A minibinder for a nuclear transport factor 2 family protein, one variant at a time

The surface this binder covers joins a short helical stretch of the target, its neighbouring loops and several strands. It is rich in aromatic and other hydrophobic side chains, with arginines and an aspartate among them. The target is a nuclear transport factor 2 family protein from Betaproteobacteria, and the binder has 90 residues.

Target sequence: MHQHDEVLAAIDAYCRGVYHGDIGLLRSVFDPRAQLFAEVRGQAYFRPLDDYLAVVAGRASPASLGQAFAMKPLHIEITGEIAFAKVHCPMFDFHYIDYLSFVRQEGQWKIVNKTFTDVPVAQDRPAPLT

Starting binder sequence: GLSPEEIVKIIYDIEYAIKVAPENPVYKEFKEKFKKGLSKKERKELEKEENAELQKIRRVLYYTMKAIAKEYEVIIDPNLGGGHITRKKR

Co-folded model of the target and the binder:
């Protein structure tokens, strides 16, 4: 399988795991040592993977709320056995940009870091000067 | 009356209780004693029903948070988990 297709499959598993709140799927694509960092609306955020998965498990999933699945990769870079992905992750009432860092481990691409923030959607973003 | 910060704290305390209740030792012991009288099929059906009820509670909490956010003009973000609300204007 082409490495680009393998990373795309890992990104898709991540997106569907978040959309469905599927903890098993998320664990399958994350390294257990993964860390999540963010700056969102002026608040700093840090969670190790298990704390993040507990948040996902304890909330209604976007799928259970009837929200459309609209998560997609915007950019992918692969260098040897490491990769980076920029993912647009709309869910709830927010539009997140996720930066995912991957390492290929025992034939599988695993996320070792997620760094994220929310952004205005371009088609919904008013001009800042008016 | 309660401030929007106090209301949201109560909702997050409920969300936290839902998260940790399955890990409470007294709850685990009671649940295991109850399960001893059940067949394997009955245990599977109980787990499925329990998960469905928890999901209903989570949906109610989500819509309650949205109503609070709208009424008090604040931002409440389920993606971040437990925490403080954000005022829309600084």
């Amino acid at each position: 399988m082409h490495q680009h297709d393998e990373v795309l499959a890992a990104i898709d598993a991540y997106c569907r795991g978040v959309y469905h709140g599927d903890i098993g799927l998320l664990r399958s694509v994350f390294d257990p040592r993964a860390q999540l960092f963010a700056e969102v609306r002026g608040q700093a955020y840090f969670r190790p993977l298990d704390d993040y998965l507990a948040v996902v498990a304890g909330r209604a999933s976007p799928a259970s709320l009837g929200q459309a699945f609209a998560m997609k990769p915007l950019h992918i870079e692969i260098t040897g056995e490491i990769a980076f992905a920029k993912v647009h992750c709309p869910m709830f009432d927010f539009h997140y940009i996720d930066y995912l860092s991957f390492v290929r481990q025992e034939g599988q691409w695993k996320i070792v870091n997620k760094t994220f923030t929310d952004v205005p959607v371009a088609q919904d973003r008013p001009a800042p000067l008016t | 009356g309660l401030s929007p910060e106090e209301i949201v704290k109560i909702i997050y305390d409920i969300e936290y209780a839902i998260k940790v209740a399955p890990e409470n030792p007294v709850y685990k012991e009671f649940k295991e004693k109850f399960k001893k009288g059940l067949s394997k099929k009955e245990r599977k059906e109980l787990e499925k029903e329990e998960n469905a009820e928890l999901q209903k509670i989570r949906r109610v909490l989500y819509y309650t948070m949205k109503a609070i956010a709208k009424e008090y003009e604040v931002i409440i973000d389920p993606n971040l988990g437990g925490g403080h609300i954000t005022r829309k204007k600084r």

Every structure and every effect on binding here is computed, and none is measured.

At the start, the binder's second helix lies along target residues Ala57 to Leu65 and reaches Phe92 and Asp93. Its first strand and the following loop, from Ile75 to Leu80, meet target residues including Arg41, Tyr45, Phe94 and Tyr96. Swaps always name binder residues. Each variant is made from, and compared with, the best design so far, called the working design.

Q: How do Lys19 to Leu and Leu80 to Tyr rate as changes to binding?

A: Harmful, the prediction says. Lys19, in the first helix, rests against target Ala54. Leu80, in the loop, nestles among target Val40, Tyr45 and Phe116 while its backbone hydrogen bonds to Arg47. Tyrosine may be too bulky there, but the variant has no reliable placement on the target, and either swap could be responsible. The starting binder remains the working design.

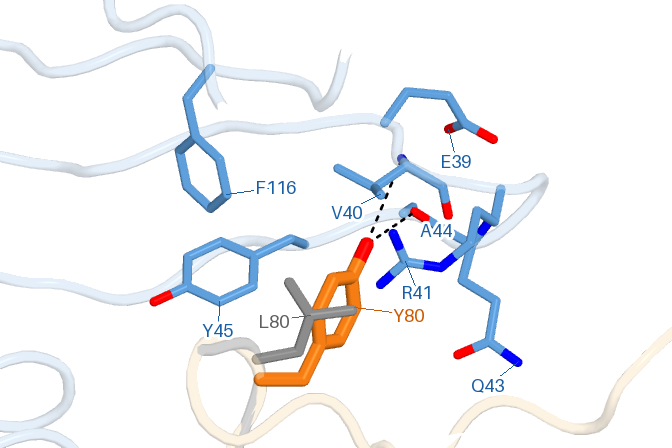
Leu80 to Tyr near target Val40, Tyr45 and Phe116, with the old side chain gray, the new one orange and target residues blue. Only one of the repeated predictions is pictured each time, with dashes for its possible hydrogen bonds; the text follows the consensus of the predictions, so the two can differ.

Q: A quick check on Arg58 to Leu, Lys66 to Arg and Leu80 to Trp: gain, loss or wash?

A: A large predicted loss, with no dependable pose. In the second helix, Arg58 hydrogen bonds to the backbone of target Ala57, which a leucine side chain cannot do. Arg66 keeps the charge that Lys66 pairs with target Asp93, while tryptophan asks for much more room than Leu80. The three effects cannot be separated, and all are dropped.

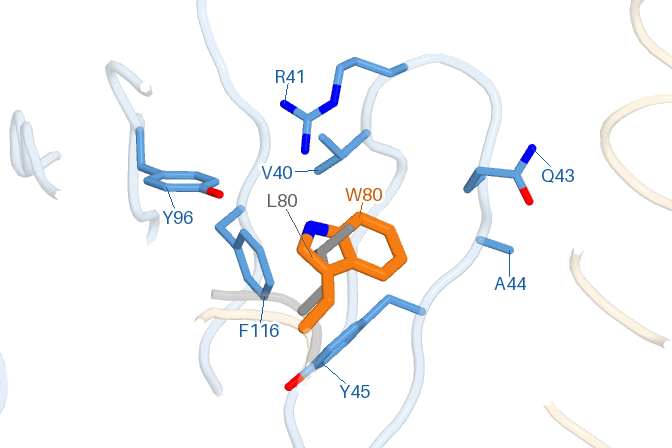
Leu80 to Trp beside target Val40, Tyr45, Tyr96 and Phe116.

Q: Are Ile75 to Glu and Thr86 to Gln tolerated without loss of affinity?

A: Yes, with predicted affinity about unchanged. Ile75 lies against target Arg41 and Phe94; glutamate keeps the Phe94 contact and forms a salt bridge with Arg41. On the second strand, Gln86 hydrogen bonds to that arginine and touches target Gln43, both of which threonine only grazes. However, binder Asn79 loses its hydrogen bond to target Arg59. The new polar contacts bring no net gain, and neither swap is kept.

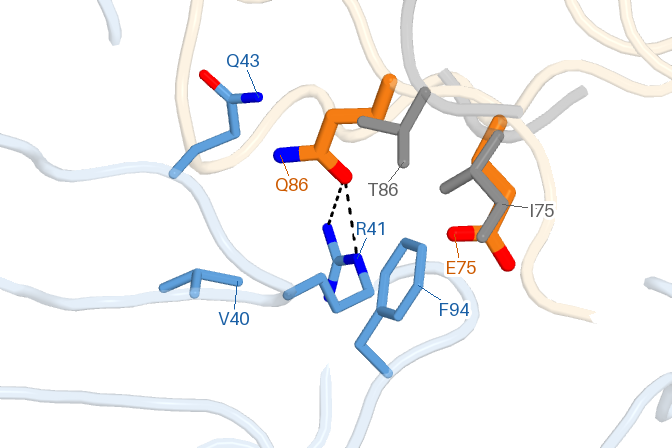
Ile75 to Glu and Thr86 to Gln with target Arg41, Gln43 and Phe94.

Q: How does Tyr27 to Lys change binding?

A: It leaves modelled binding about as it is. Neither side chain at this first-helix position holds a steady contact with the target. Elsewhere, binder Lys19 reaches target Gly58 and the backbone of binder Ile85 bonds to target Gln43, without evident benefit. The working design is unchanged.

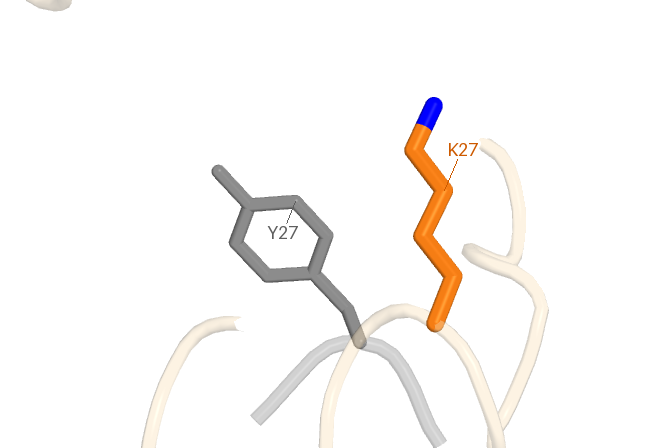
Tyr27 to Lys, with no target residue near enough to draw.

Q: How should Glu15 to Tyr, Ile75 to Val and Asp77 to Glu be rated?

A: Very harmful, by prediction, and no convincing complex forms. Glu15 only brushes target Gly58, and valine trims the side chain facing target Arg41 and Phe94. Asp77, in the loop, lies against both, with a salt bridge to Arg41 and a hydrogen bond to target Tyr96. Glutamate keeps the charge but may overreach those partners, though no swap is isolated. None is retained.

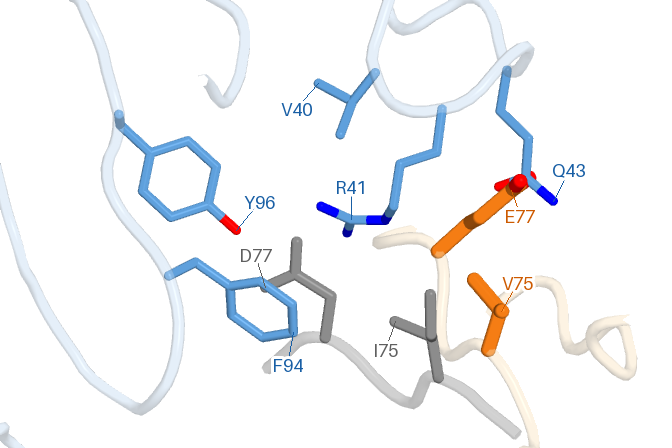
Asp77 to Glu and Ile75 to Val near target Arg41, Phe94 and Tyr96.

Q: Is Arg58 to Tyr a gain, a loss or a wash?

A: A predicted loss, from this swap alone. Besides bonding to the Ala57 backbone, binder Arg58 runs along target Gly58, Arg59 and Ala60. With tyrosine the binder finds no settled position, suggesting that this stretch suits a long, flexible hydrogen bond donor better than a rigid ring. Arg58 stays.

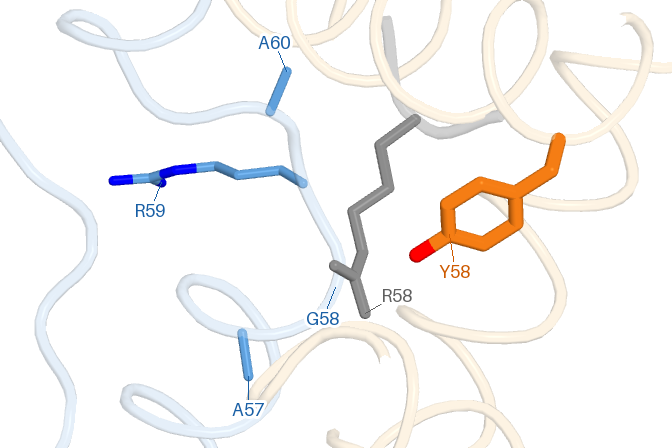
Arg58 to Tyr beside target Ala57, Gly58, Arg59 and Ala60.

Q: Does affinity survive Ile75 to Val, Asp77 to Gln and Gly82 to Ala?

A: No, it is predicted to fall sharply, and the pose becomes uncertain. Glutamine lengthens residue 77 and removes the charge that pairs with target Arg41. Valine again shortens residue 75, and alanine may stiffen the loop where Gly82 skims target Arg47. The missing charge is a plausible cause, though unproven. The variant is set aside.

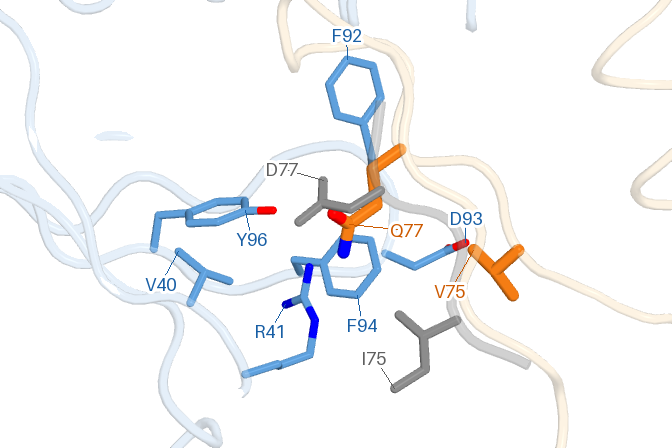
Asp77 to Gln and Ile75 to Val with target Arg41, Phe94 and Tyr96.

Q: What do Arg59 to Ala and Leu80 to Lys do to binding?

A: They erode it badly in the model, leaving no trustworthy pose. Binder Arg59, in the second helix, only lightly touches target Ala60, Ser64 and Leu65. Lys80 would bring a charge among target Val40, Tyr45 and Phe116, which is probably costly, although the alanine may contribute too. Neither goes forward.

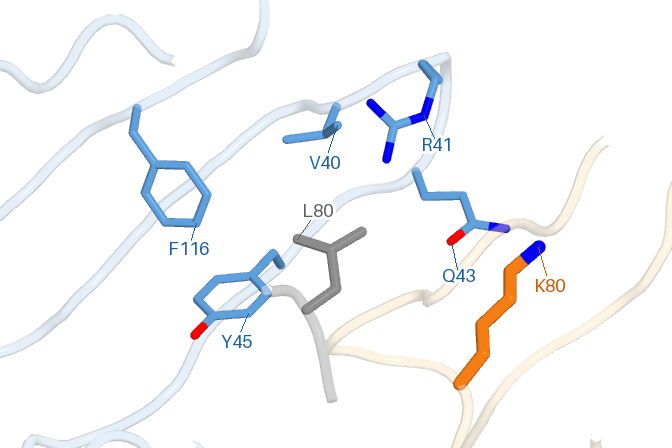
Leu80 to Lys near target Val40, Tyr45 and Phe116.

Q: What rating fits Glu15 to Tyr, Arg59 to Tyr and Ile75 to Val?

A: Harmful, as computed, with no secure placement. Aromatic rings replace two charged helix residues at the rim of the interface, and the strand side chain facing target Phe94 shrinks. Tyr15 and Val75 thus belong to a losing variant even with Asp77 intact, a reason not to blame Glu77 for all of the earlier loss. The starting binder still stands.

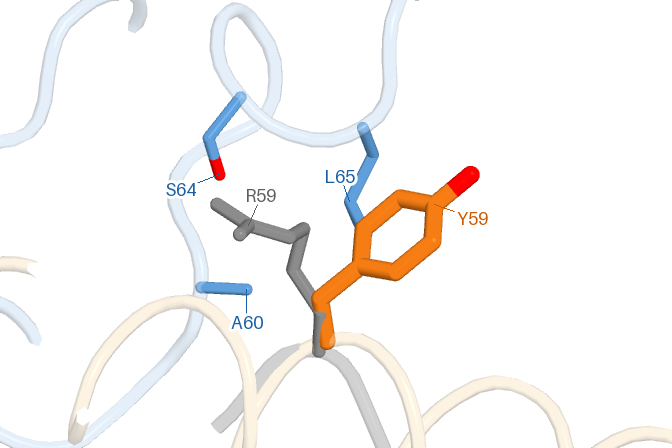
Arg59 to Tyr beside target Ala60, Ser64 and Leu65.

Q: Gain, loss or wash for Glu32 to Lys with Leu61 to His?

A: A predicted gain. Residue 32 in the first helix and residue 61 in the second have no steady target contact before or after. Binder Tyr62 even lets go of target Phe92, and binder Asn79 loses its bond to target Arg59. The contacts do not explain the improvement, and neither swap can claim it alone. Both enter the working design.

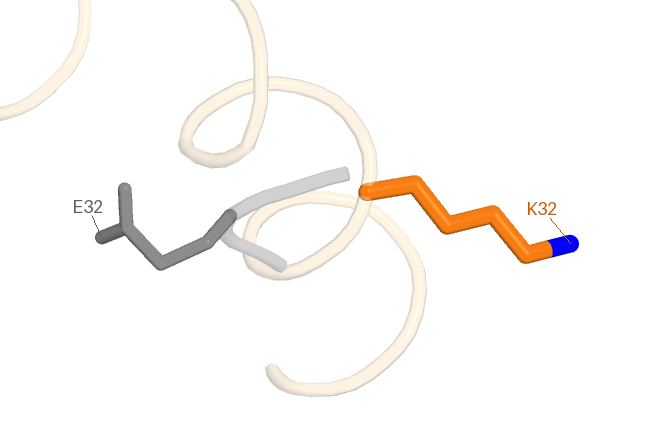
Glu32 to Lys, with no target residue within drawing range.

Q: Can the binder take Tyr62 to Arg and Ile85 to Thr without losing affinity?

A: No, a steep drop is predicted, and the binder has no clear pose. Tyr62, in the second helix, leans on target Leu65, while Ile85, in the second strand, hardly meets target Gln43. A long, charged arginine may suit the leucine less than a ring does, but the threonine could also matter. Both are discarded.

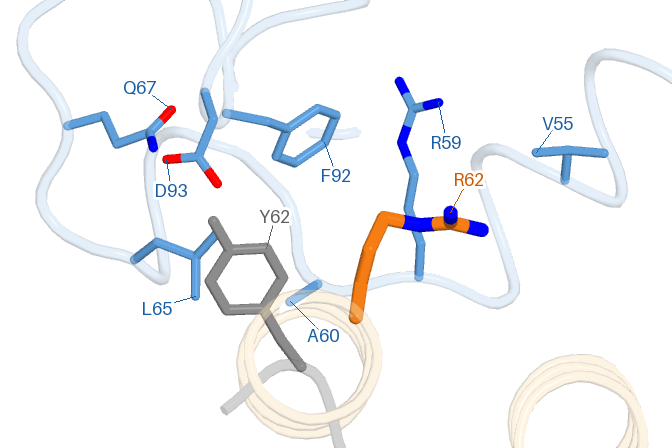
Tyr62 to Arg near target Leu65, Gln67 and Phe92.

Q: Briefly, how do Tyr27 to Lys, Lys41 to Glu and Tyr62 to His affect binding?

A: They boost predicted binding. His62 keeps a ring against target Leu65, while binder residues 27 and 41, in the first and second helices, make no lasting target contact. Binder Tyr16 picks up target Gly58, and Ile75 leaves target Arg41. Lys27 was neutral alone in the starting binder, but the source of this gain is unclear. All three join the working design.

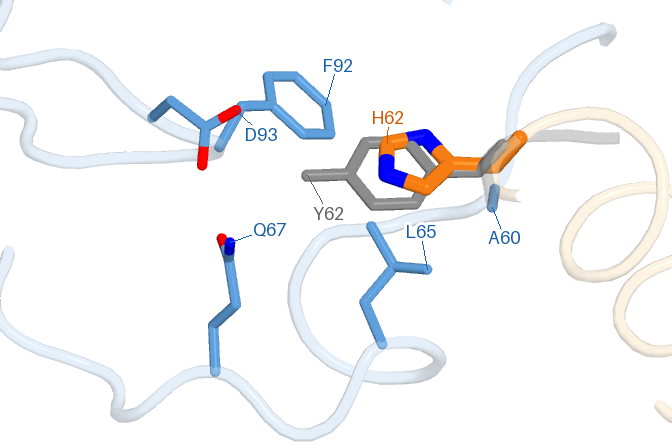
Tyr62 to His with target Ala60, Leu65 and Phe92.

Q: How do Arg59 to Gln and Asn79 to Asp rate?

A: Strongly harmful in the calculation, with no reliable complex. In the working design, binder Arg59 rests on target Ser64, and Asn79, in the loop, sits against target Met91, Phe92 and Tyr96. Aspartate has nearly the same shape, so a charge among those largely nonpolar neighbours is a reasonable suspect, as is the missing arginine. Neither swap is adopted.

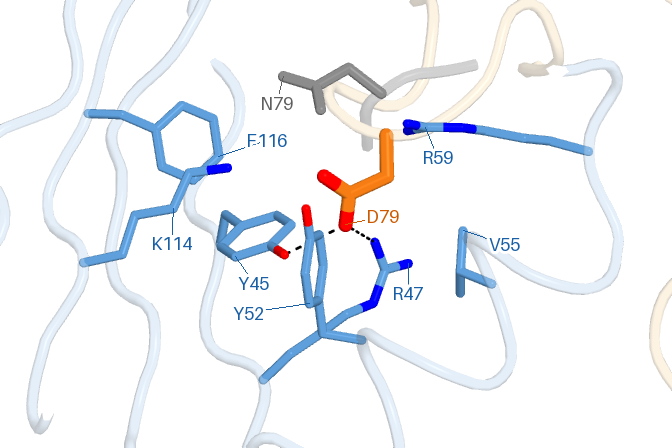
Asn79 to Asp with target Tyr45, Arg47, Val55 and Arg59.

Q: A quick check on Pro22 to Lys: gain, loss or wash?

A: A gain, as modelled. Neither residue steadily touches the target, but nearby Lys19 now hydrogen bonds to the backbone of target Gly58, which binder Tyr16 releases, and Ile75 returns to target Arg41. Proline restricts the backbone, so replacing it may let the first helix settle differently. Lys22 is carried into the working design.

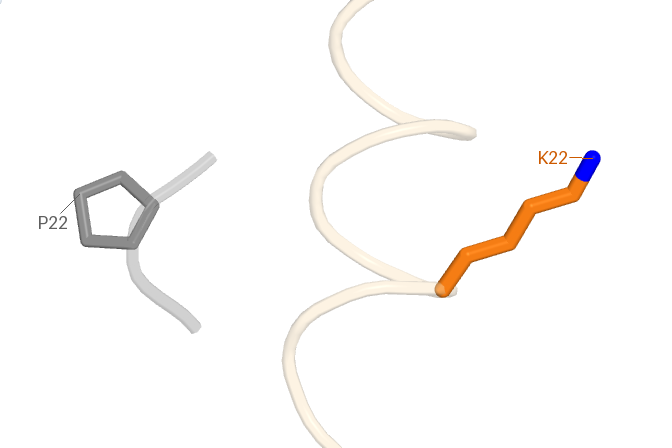
Pro22 to Lys, with no target residue close enough to show.

Q: Is Asp77 to Val tolerated?

A: No, much of the predicted affinity is lost, along with any well-defined pose. Valine can form neither the salt bridge to target Arg41 nor the hydrogen bond to target Tyr96. This lone swap shows that the position matters, and together with the glutamate and glutamine variants it suggests that both charge and reach count. Asp77 stays.

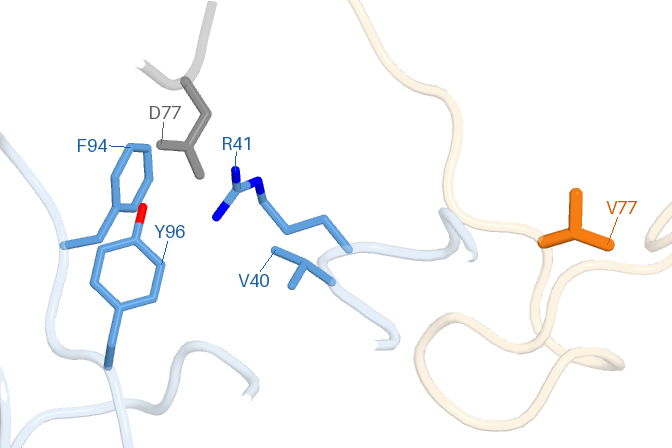
Asp77 to Val beside target Arg41, Phe94 and Tyr96.

Q: How do Arg59 to Gln, Pro78 to Leu and Asn79 to Phe change binding?

A: They greatly weaken it in the prediction, despite new contacts. Gln59 bonds to the backbone of target Ser64, and Phe79 spreads over target Arg59, Pro62, Leu65, Met91 and Phe92 while losing Tyr96. Pro78 touches target Phe92 and makes a backbone bond to target Arg59; Leu78 does neither, and that bond passes to Phe79. Binder Ile75 and Thr86 also lose target Arg41 and Gln43, respectively. The loop may be pulled out of register, and the variant is dropped.

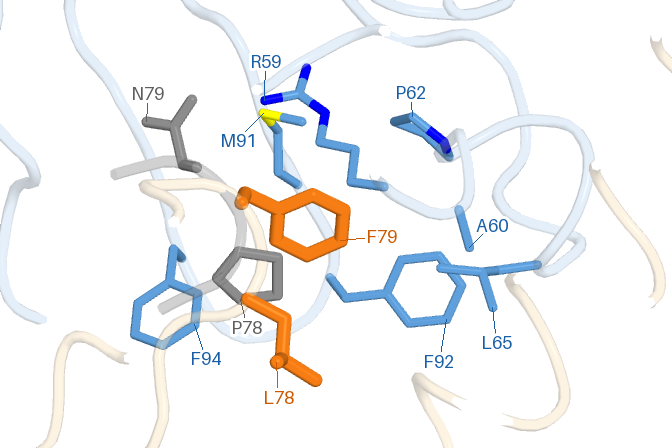
Asn79 to Phe and Pro78 to Leu with target Arg59, Leu65, Met91 and Phe92.

Q: What is the rating for Arg59 to Leu and Lys66 to Met?

A: Very harmful, the model predicts. Leu59 only skims target Ser64, and uncharged Met66 gives up the salt bridge to target Asp93. Binder Gln55 also loses its backbone partner, target Ser61, and its packing against Ser64. Fresh contacts, such as binder His84 with target Tyr45, do not compensate. The second helix appears less well anchored, though the swaps cannot be judged separately. Neither is kept.

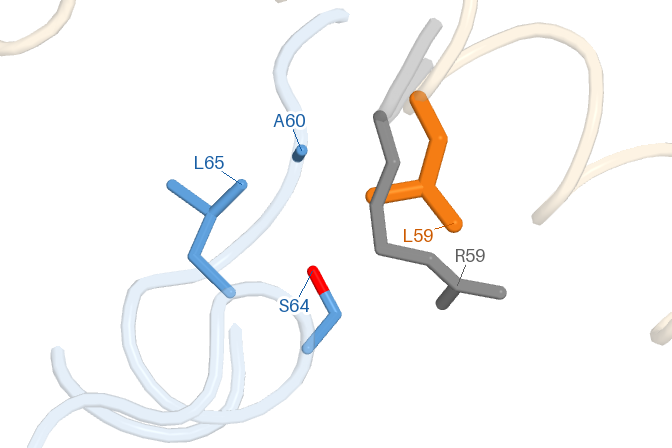
Arg59 to Leu near target Ala60, Ser64 and Leu65.

The best design overall carries Pro22 to Lys, Tyr27 to Lys, Glu32 to Lys, Lys41 to Glu, Leu61 to His and Tyr62 to His. It is predicted to bind far better than the starting binder, with a confidently modelled interface.

Final binder sequence: GLSPEEIVKIIYDIEYAIKVAKENPVKKEFKKKFKKGLSKEERKELEKEENAELQKIRRVHHYTMKAIAKEYEVIIDPNLGGGHITRKKR

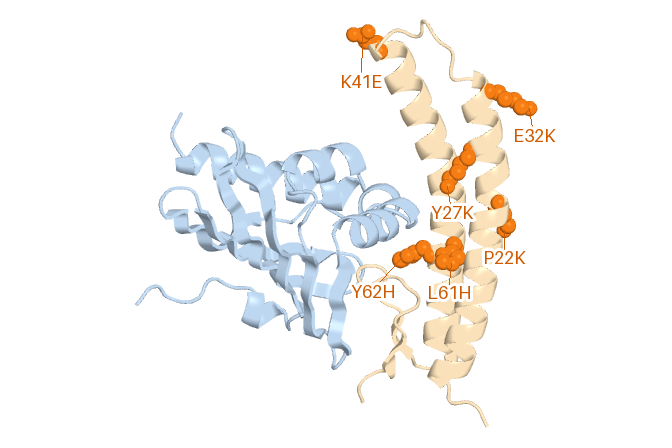
The whole final complex, with the target pale blue, the binder pale orange and the changed side chains as orange spheres.

For this target, the predictions favor a binder loop with a short acid, Asp77, facing target Arg41 and Tyr96. They favor Pro78 against target Phe92, a small neutral Asn79 by Met91 and Tyr96, and a medium-sized hydrophobic Leu80 among Val40, Tyr45 and Phe116. Binder position 75, against target Phe94, accepts isoleucine or, alongside Gln86, glutamate.

In the helices, they favor hydrogen bond donors for the target's exposed backbone: Lys19 for Gly58, Arg58 for Ala57 and Gln55 for Ser61. Rings at binder positions 62 and 63 cover target Leu65, and a positive Lys66 meets target Asp93. Binder Arg59 also seems worth keeping, since every variant replacing it fares worse.

The predictions argue against replacing Asp77 or Arg58, each tested alone. With less certainty, because those swaps come in company, they disfavor bulk or charge at positions 79 and 80 and valine at 75. Added contacts do not guarantee a gain: of the six retained swaps, only His62 steadily touches the target, so the favored approach is to preserve the central contacts and adjust the helices around them.